Q: The target is translation initiation factor 1A from a Thermoprotei archaeon.

Target sequence: MVKQVPEEEKQELRLPSEWEVVGVVTKLLGYDRLEVKCADGHTRIARIPGRFKKKVWFREGDIVLVAPWDFQAKSKADVVWRYSRDEVRELDKMGMLKFLETR

Starting minibinder sequence: SKNYSEEERGFLEMQVGIAENAKKYPKVIKYYARAGERVKERLKEIGASEEIIALQEKAASMAKKFEKMSEKEKKEFYKNAEKLVKAIKKELAQ

In silico complex, binder last:
């Protein structure tokens, strides 16, 4: 799987591929790691790739796209995208964020 | 059934929301085409009914060829999405 540095312009809304899942950042863990509550019900520790980190500041509440690792796929992932405010609104309109409304 | 965990209910609620918006937001079709197999696998893991799994599988299959489908076939896609919404809501209400 090839992981890309995000391009800041000219992209269609990035939707999850077969091996990607949307999630919400619930905690900043330091050391380039985030705790992410994912739409599939798993909470994962996600790694922030180095080049990606230098362009993007992550905060609790950010909506992200992660790619679970081949090993420990239910607990570990890489961050592959951080959704902008406009992109989050599009995901919300599609129903992609309904997993955040659970009790 | 009523045995779903809070997280499993969240996943199912997301599937309802996505399916309800299929006609209004064409990007939903891309989602079914790209993520449909993972969604099906997750539905099986959480014990969703065979009806729900079959409707999801049909949605994903149709989504992969949606641009080549006739208008009649596209209407069947949306009708299948409505059935999926109803099936999941029924199971969540139990």
């Amino acid at each position: 799987m090839v992981k890309q540095v995000p391009e800041e312009e000219k992209q269609e809304l990035r939707l999850p591929s077969e091996w990607e899942v949307v999630g919400v950042v619930t905690k900043l863990l330091g050391y380039d790691r985030l705790e992410v509550k994912c739409a599939d019900g798993h909470t994962r520790i996600a790694r922030i790739p180095g080049r990606f980190k230098k362009k993007v500041w992550f905060r609790e509440g950010d909506i992200v796209l992660v790619a679970p690792w081949d090993f420990q796929a239910k607990s570990k992932a890489d961050v592959v995208w951080r959704y902008s405010r406009d992109e989050v609104r599009e995901l919300d309109k599609m129903g992609m964020l309904k997993f955040l409304e659970t009790r | 059934s009523k045995n779903y965990s809070e997280e499993e209910r969240g996943f199912l609620e997301m599937q309802v929301g996505i399916a309800e918006n299929a006609k209004k937001y064409p990007k939903v079709i891309k989602y079914y085409a790209r993520a449909g197999e993972r969604v099906k696998e997750r539905l099986k893991e959480i014990g969703a009914s065979e009806e729900i799994i079959a409707l999801q599988e049909k949605a994903a299959s149709m989504a992969k060829k949606f641009e080549k489908m006739s208008e009649k076939e596209k209407k069947e896609f949306y009708k299948n999405a409505e059935k999926l919404v109803k099936a999941i809501k029924k199971e969540l209400a139990q």

A: All structures and binding changes here are computational predictions, not experimental observations.

Q: What do the binder mutations p.Glu13Met and p.Lys27Leu do together?

A: Binder Glu13 grazes target Lys98, while Lys27 rests against target Leu13 and Met94. The mutant is predicted to bind more tightly and becomes the parent. Met13 only brushes target Lys98 and Thr102, whereas Leu27 sits against target Leu15 and Met94. Leucine plausibly suits this nonpolar patch better than a charged lysine, though neither mutation can be credited alone.

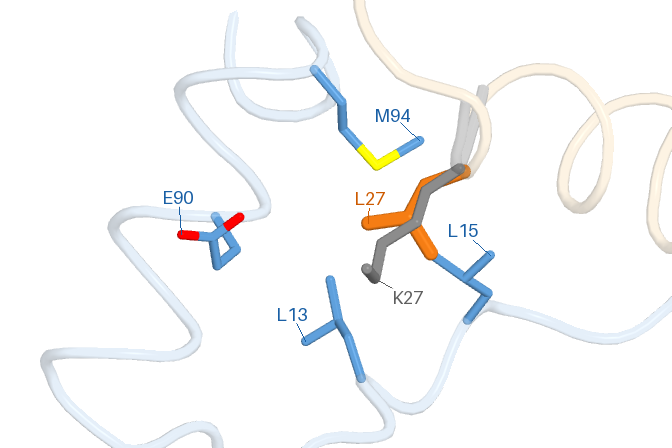
Binder p.Lys27Leu near target Leu13, Leu15 and Met94, with the old side chain gray, the new one orange and target residues blue. Throughout, dashed lines are the polar contacts of just the one model drawn; the discussion ignores those that don't recur across predictions.

Q: What about p.Glu6Phe with p.Ala35Glu?

A: Glu6, in the binder's first helix, lightly touches target Thr102; Ala35, in the second, skims target Pro16, Ser17 and Glu18. By the model, this mutant is far less likely to bind. It cannot be placed reliably, so repulsion between Glu35 and target Glu18 is only a possibility.

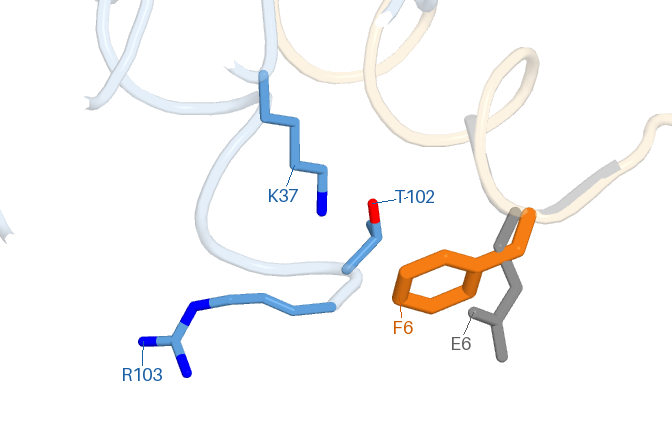
Binder p.Glu6Phe overlaid on the parent's pose, near target Lys37, Thr102 and Arg103.

Q: How do p.Phe11Lys and p.Glu45His fare?

A: Binder Phe11 lies against target Asp40, and Glu45 has faint contact with target His42 and Lys74. Predicted affinity is much lower, and the binding arrangement is uncertain. Lysine might seem a good partner for aspartate, but the ring's broad packing surface may matter more. His45 could also contribute.

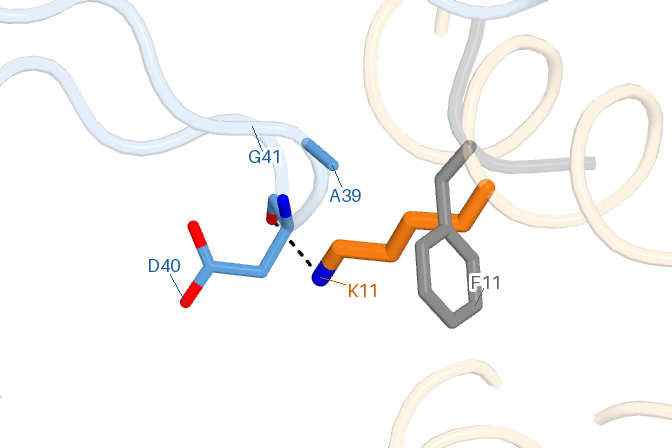
Binder p.Phe11Lys with target Ala39, Asp40 and Gly41.

Q: And p.Gly10Glu alone?

A: Gly10, in the binder's first helix, just reaches target Lys98, Phe99 and Thr102. The mutation is computed to be strongly unfavorable. Glu10 forms a salt bridge with target Lys37 and presses against Phe99 and Thr102, while binder Ile18 loses contact with target Gly95. Glycine may allow a close approach that is worth more than the added charge pair.

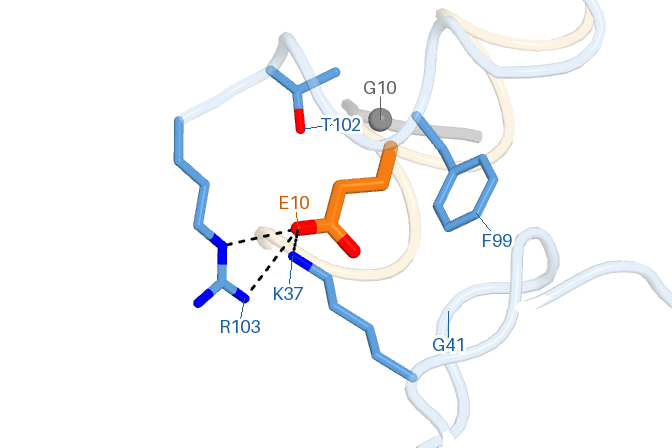
Binder p.Gly10Glu with target Lys37, Phe99 and Thr102.

Q: What happens with p.Asn21Ala and p.Tyr31Ser?

A: Binder Asn21 contacts target Met94, and Tyr31 lies against target Pro16 and Met96. The mutant is predicted to bind far more weakly. Ala21 keeps its contact, but Ser31 hardly reaches either partner, and binder Arg34 loses a hydrogen bond to the backbone of target Leu15. Removing the ring from a nonpolar surface is the likelier cause, although the mutations are not separated.

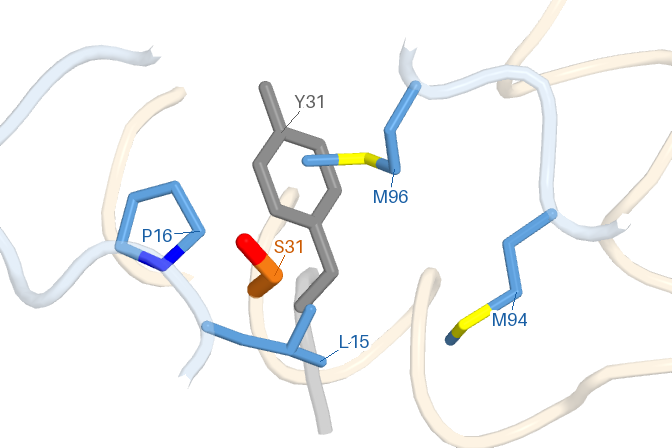
Binder p.Tyr31Ser with target Leu15, Pro16, Met94 and Met96.

Q: How about p.Tyr31His with p.Ala35Arg?

A: These replace the same tyrosine, beside target Pro16 and Met96, and the alanine near the target's Pro16 to Glu18 loop. The pair is far inferior by the score and gives no dependable complex. A smaller, more polar ring may cover Met96 poorly, but arginine's share is unknown.

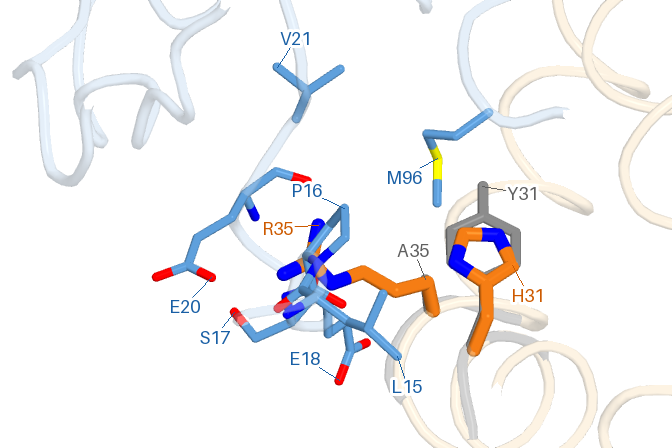
Binder p.Tyr31His and p.Ala35Arg overlaid on the parent's pose, near target Pro16, Glu18 and Met96.

Q: What comes of p.Glu6Lys and p.Ala35His?

A: In the parent, Glu6 brushes target Thr102 and Ala35 skims that same loop. Predicted affinity is much lower. Yet Lys6 meets target Thr102 and Arg103, and His35 hydrogen-bonds to the backbone of target Pro16 and Ser17. Binder Tyr31 loses its contact with Pro16, but the contacts do not clearly explain so large a drop.

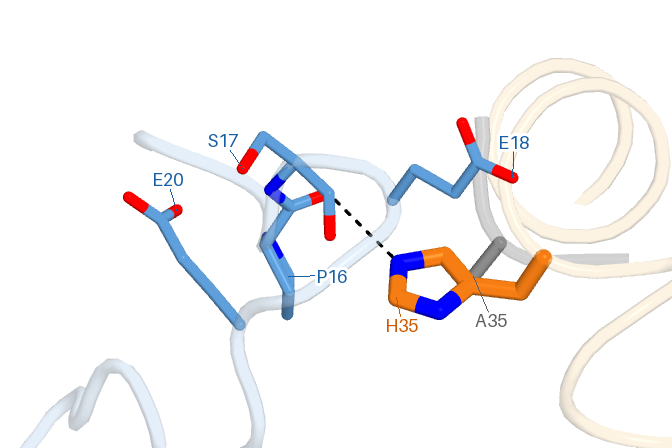
Binder p.Ala35His with target Pro16, Ser17 and Glu18.

Q: And p.Ile18Asp with p.Leu27Met?

A: Binder Ile18 rests on target Gly95 and Met96, and Leu27 on target Leu15 and Met94. The model finds this mutant far less likely to bind and cannot settle its position. Burying aspartate's charge against a nonpolar surface is probably costly, though Met27 may matter too.

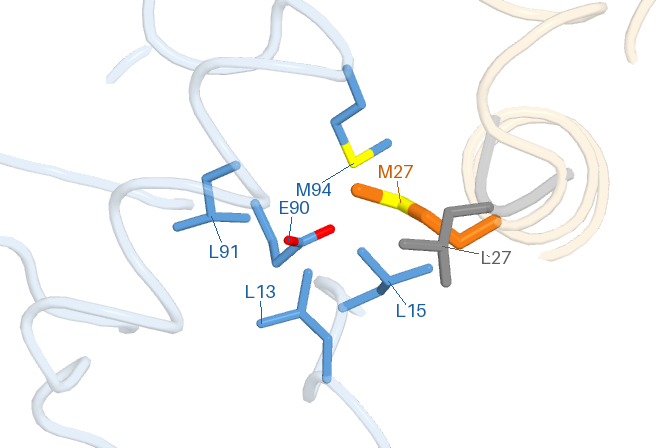
Binder p.Leu27Met overlaid on the parent's pose, near target Leu13, Leu15 and Met94.

Q: What does p.Gly17Thr do?

A: Binder Gly17 makes glancing contact with target Met94, Gly95 and Lys98. The mutation is computed to be highly unfavorable, with no trustworthy placement. The first helix may pass too close to the target here to fit a branched side chain.

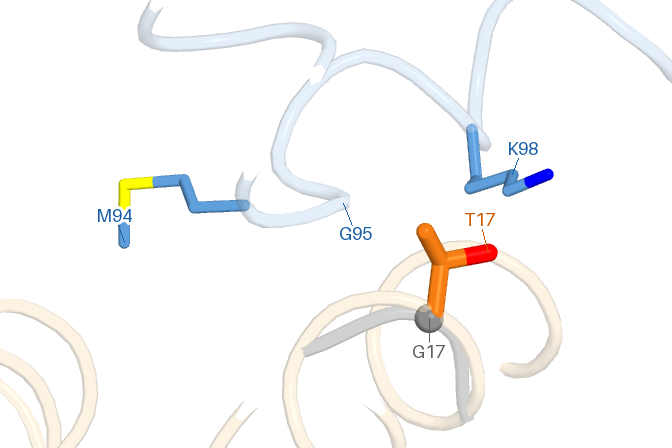
Binder p.Gly17Thr overlaid on the parent's pose, near target Met94, Gly95 and Lys98.

Q: How does p.Glu6Gln compare?

A: Binder Glu6 only grazes target Thr102. Predicted affinity is essentially unchanged, and the parent stays. Gln6 makes the same light contact, suggesting that the negative charge matters little here.

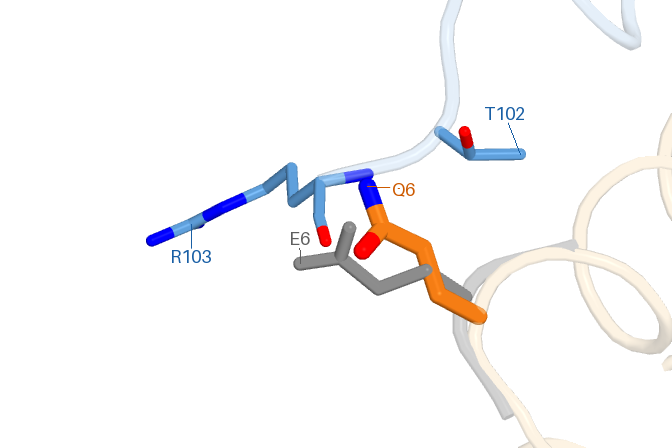
Binder p.Glu6Gln with target Thr102 and Arg103.

Q: What about p.Met13Glu with p.Met14Asn?

A: Binder Met13 brushes target Lys98 and Thr102, while Met14 nestles among target Ala39, Met96 and Phe99. The mutant is about level by the score and is not carried forward. Glu13 still grazes Lys98. Asn14 lies against target Met96, Lys98 and Phe99 and hydrogen-bonds to their backbone, which may make up for lost nonpolar packing.

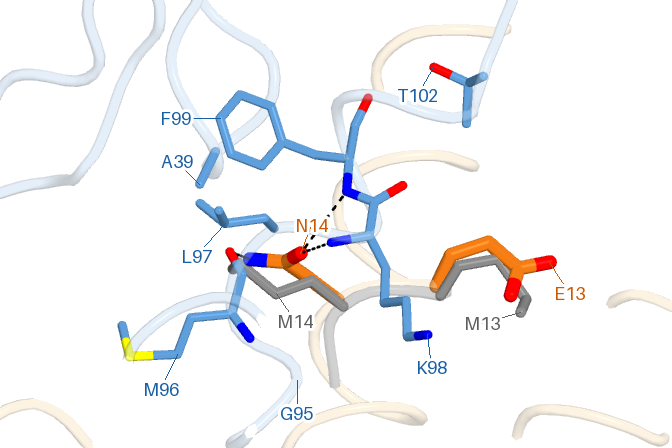
Binder p.Met13Glu and p.Met14Asn with target Ala39, Met96, Lys98 and Phe99.

Q: And p.Leu27Phe?

A: Binder Leu27 sits against target Leu15 and Met94. This mutant is predicted to bind much more weakly, and its contacts cannot be assigned with confidence. Being hydrophobic seems insufficient here; the rigid ring may be too bulky for the space.

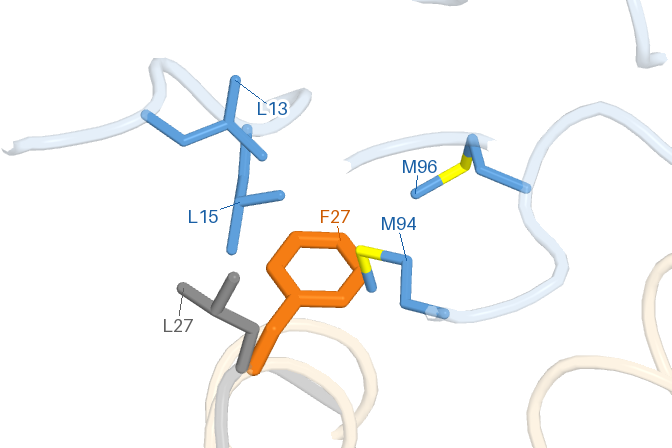
Binder p.Leu27Phe overlaid on the parent's pose, near target Leu13, Leu15 and Met94.

Q: What if p.Met14Asn is paired with p.Ala35Asn?

A: The parent's Met14 contacts target Ala39, Met96 and Phe99, and its Ala35 skims target Pro16 to Glu18. The combination is computed to be strongly unfavorable and yields no reliable structure. Since Asn14 is tolerated alongside Glu13, suspicion falls on Asn35 or on this particular pairing.

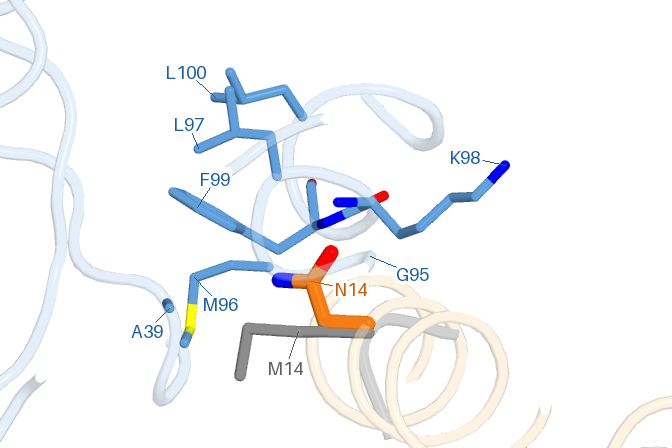
Binder p.Met14Asn overlaid on the parent's pose, near target Ala39, Met96 and Phe99.

Q: How does p.Arg34Ile fare?

A: Binder Arg34 hydrogen-bonds to the backbone of target Leu15, leans on Ser17 and shares a main-chain hydrogen bond with Glu18. Predicted affinity is lower. Ile34 retains only the Ser17 contact, so the loop's exposed backbone probably prefers a long hydrogen-bond donor.

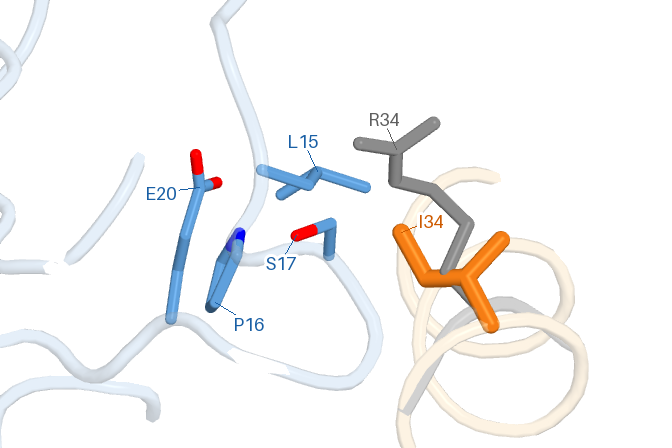
Binder p.Arg34Ile with target Leu15, Pro16 and Ser17.

Q: What happens with p.Ile18Trp and p.Val28Tyr?

A: Binder Ile18 rests on target Gly95 and Met96, and binder Val28 on target Met94. By the model, this mutant is much less likely to bind, and where it would sit is unclear. Large rings in place of compact side chains may overfill the space around the two methionines, though either mutation could be responsible.

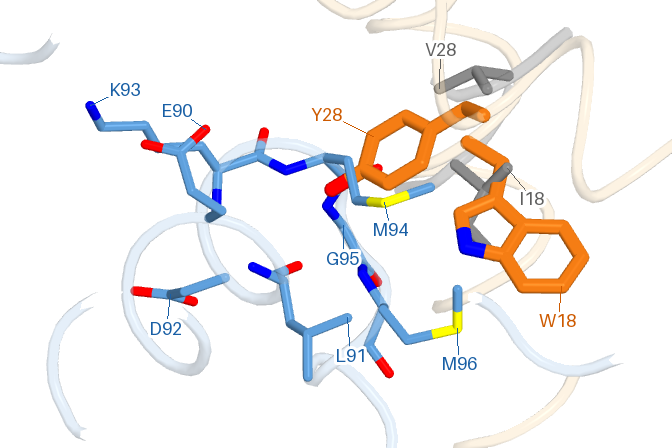
Binder p.Ile18Trp and p.Val28Tyr overlaid on the parent's pose, near target Met94, Gly95 and Met96.

Q: What do p.Glu37Asn and p.Glu45Asp do?

A: Binder Glu37 lies against target Glu18, and Glu45 just reaches target His42 and Lys74. The mutant is predicted to bind about as tightly, so the parent is retained. Asn37 adds hydrogen bonds to Glu18, while the shorter Asp45 makes no lasting contact. The effects may cancel, or both may be small.

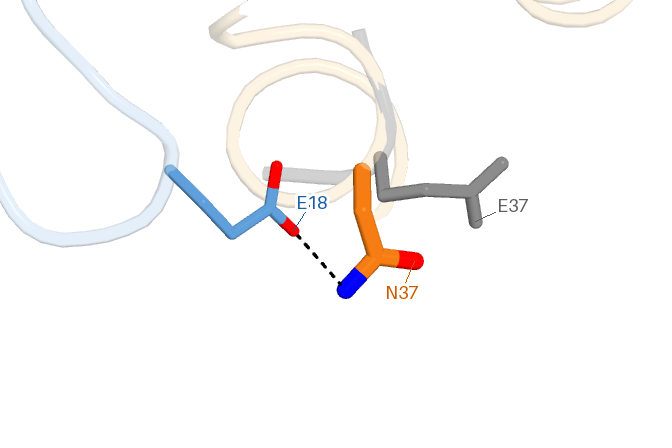
Binder p.Glu37Asn with target Glu18.

Q: How about p.Leu27Asp with p.Val28Asp?

A: These neighbors in the binder's second helix both contact target Met94, and Leu27 also meets target Leu15. The mutant is far inferior by the score, with no dependable binding arrangement. Two carboxylates would probably have to shed water against a nonpolar patch that offers them little in return.

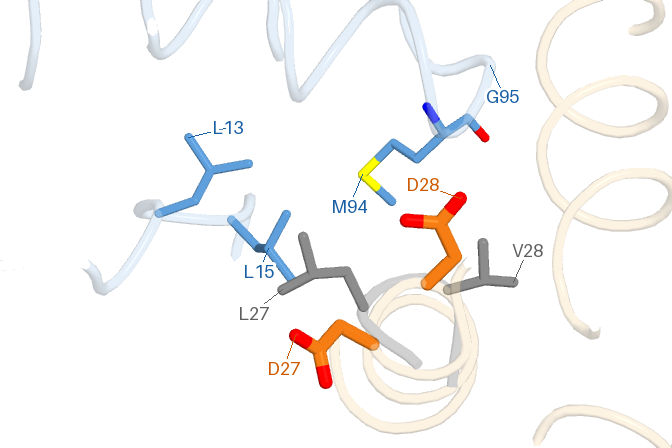
Binder p.Leu27Asp and p.Val28Asp overlaid on the parent's pose, near target Leu13, Leu15 and Met94.

Q: And p.Glu37Asp alone?

A: Binder Glu37 leans on target Glu18. The mutation is computed to be roughly neutral and is not kept. Asp37 puts its negative charge near that of Glu18, while binder Arg38 gains a hydrogen bond to the same residue's backbone. With asparagine also tolerated, position 37 seems to contribute little.

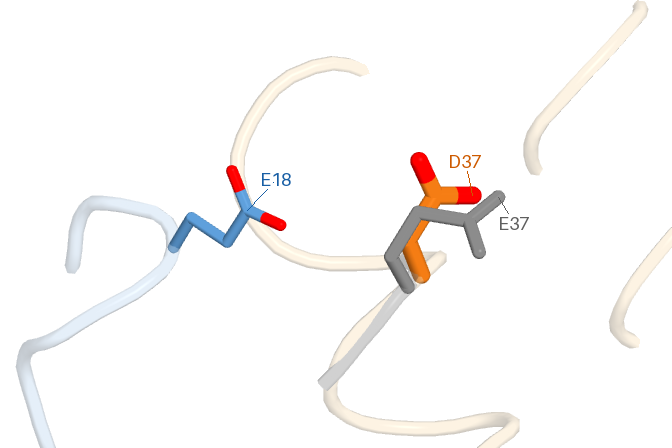
Binder p.Glu37Asp with target Glu18.

Q: What does p.Ala35Lys do?

A: Binder Ala35 lightly touches target Pro16, Ser17 and Glu18. Predicted affinity is higher, and this mutant becomes the parent. Lys35 lies along target Pro16 and Glu18 and hydrogen-bonds to the backbone of Glu18 and Glu20. Binder Arg38 gains a salt bridge with target Glu18 and a contact with Trp19, and is no longer close to the like charge of target Arg44. Meanwhile, binder Ile18 loses target Gly95, and binder Tyr31 loses target Pro16.

Lysine's slender, flexible chain may deliver its amine to backbone oxygens in a way that shorter or bulkier side chains cannot. Glutamate, arginine, histidine and asparagine at this position each come with a second mutation, however, so their own effects remain uncertain.

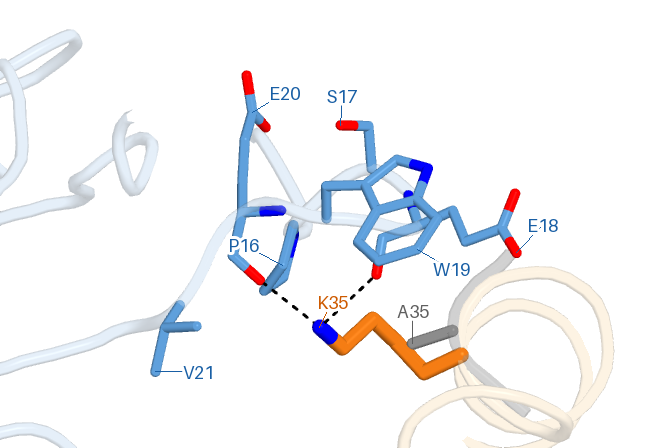
Binder p.Ala35Lys with target Pro16, Glu18, Trp19 and Glu20.

Q: Which design is best overall?

A: The one carrying p.Glu13Met, p.Lys27Leu and p.Ala35Lys. It is predicted to bind far more tightly than the starting design, and its interface is modelled with confidence.

Final sequence: SKNYSEEERGFLMMQVGIAENAKKYPLVIKYYARKGERVKERLKEIGASEEIIALQEKAASMAKKFEKMSEKEKKEFYKNAEKLVKAIKKELAQ

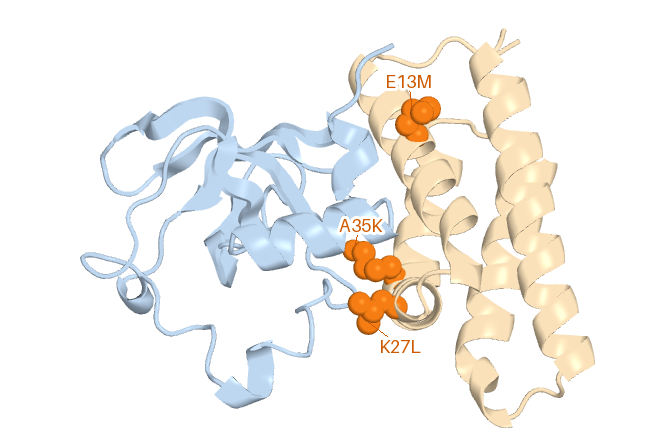
The whole final complex, with the target pale blue, the binder pale orange, and binder Met13, Leu27 and Lys35 as orange spheres.

Q: What does this target want from a binder?

A: The predictions favor a closely fitted, mostly nonpolar cover for the target's two methionines: binder Leu27 and Val28 on target Met94, and binder Met14, Ile18 and Tyr31 on target Met96. They also favor keeping binder Phe11 against target Asp40, and glycine at binder positions 10 and 17, where there appears to be little room.

Along the second helix, they favor long, positively charged hydrogen-bond donors. Binder Arg34, Lys35 and Arg42 reach the target's backbone, while binder Lys30 and Arg38 pair with target Glu12 and Glu18, respectively. Binder positions 6, 13, 37 and 45 accept some polar substitutions, as does position 14 in one pairing.

The predictions argue against aspartates or large rings at binder positions 18, 27 and 28, and against shrinking Tyr31, although most of that evidence comes from paired mutations. Extra contacts alone are a poor guide, since a new salt bridge or hydrogen bond can accompany much lower predicted affinity.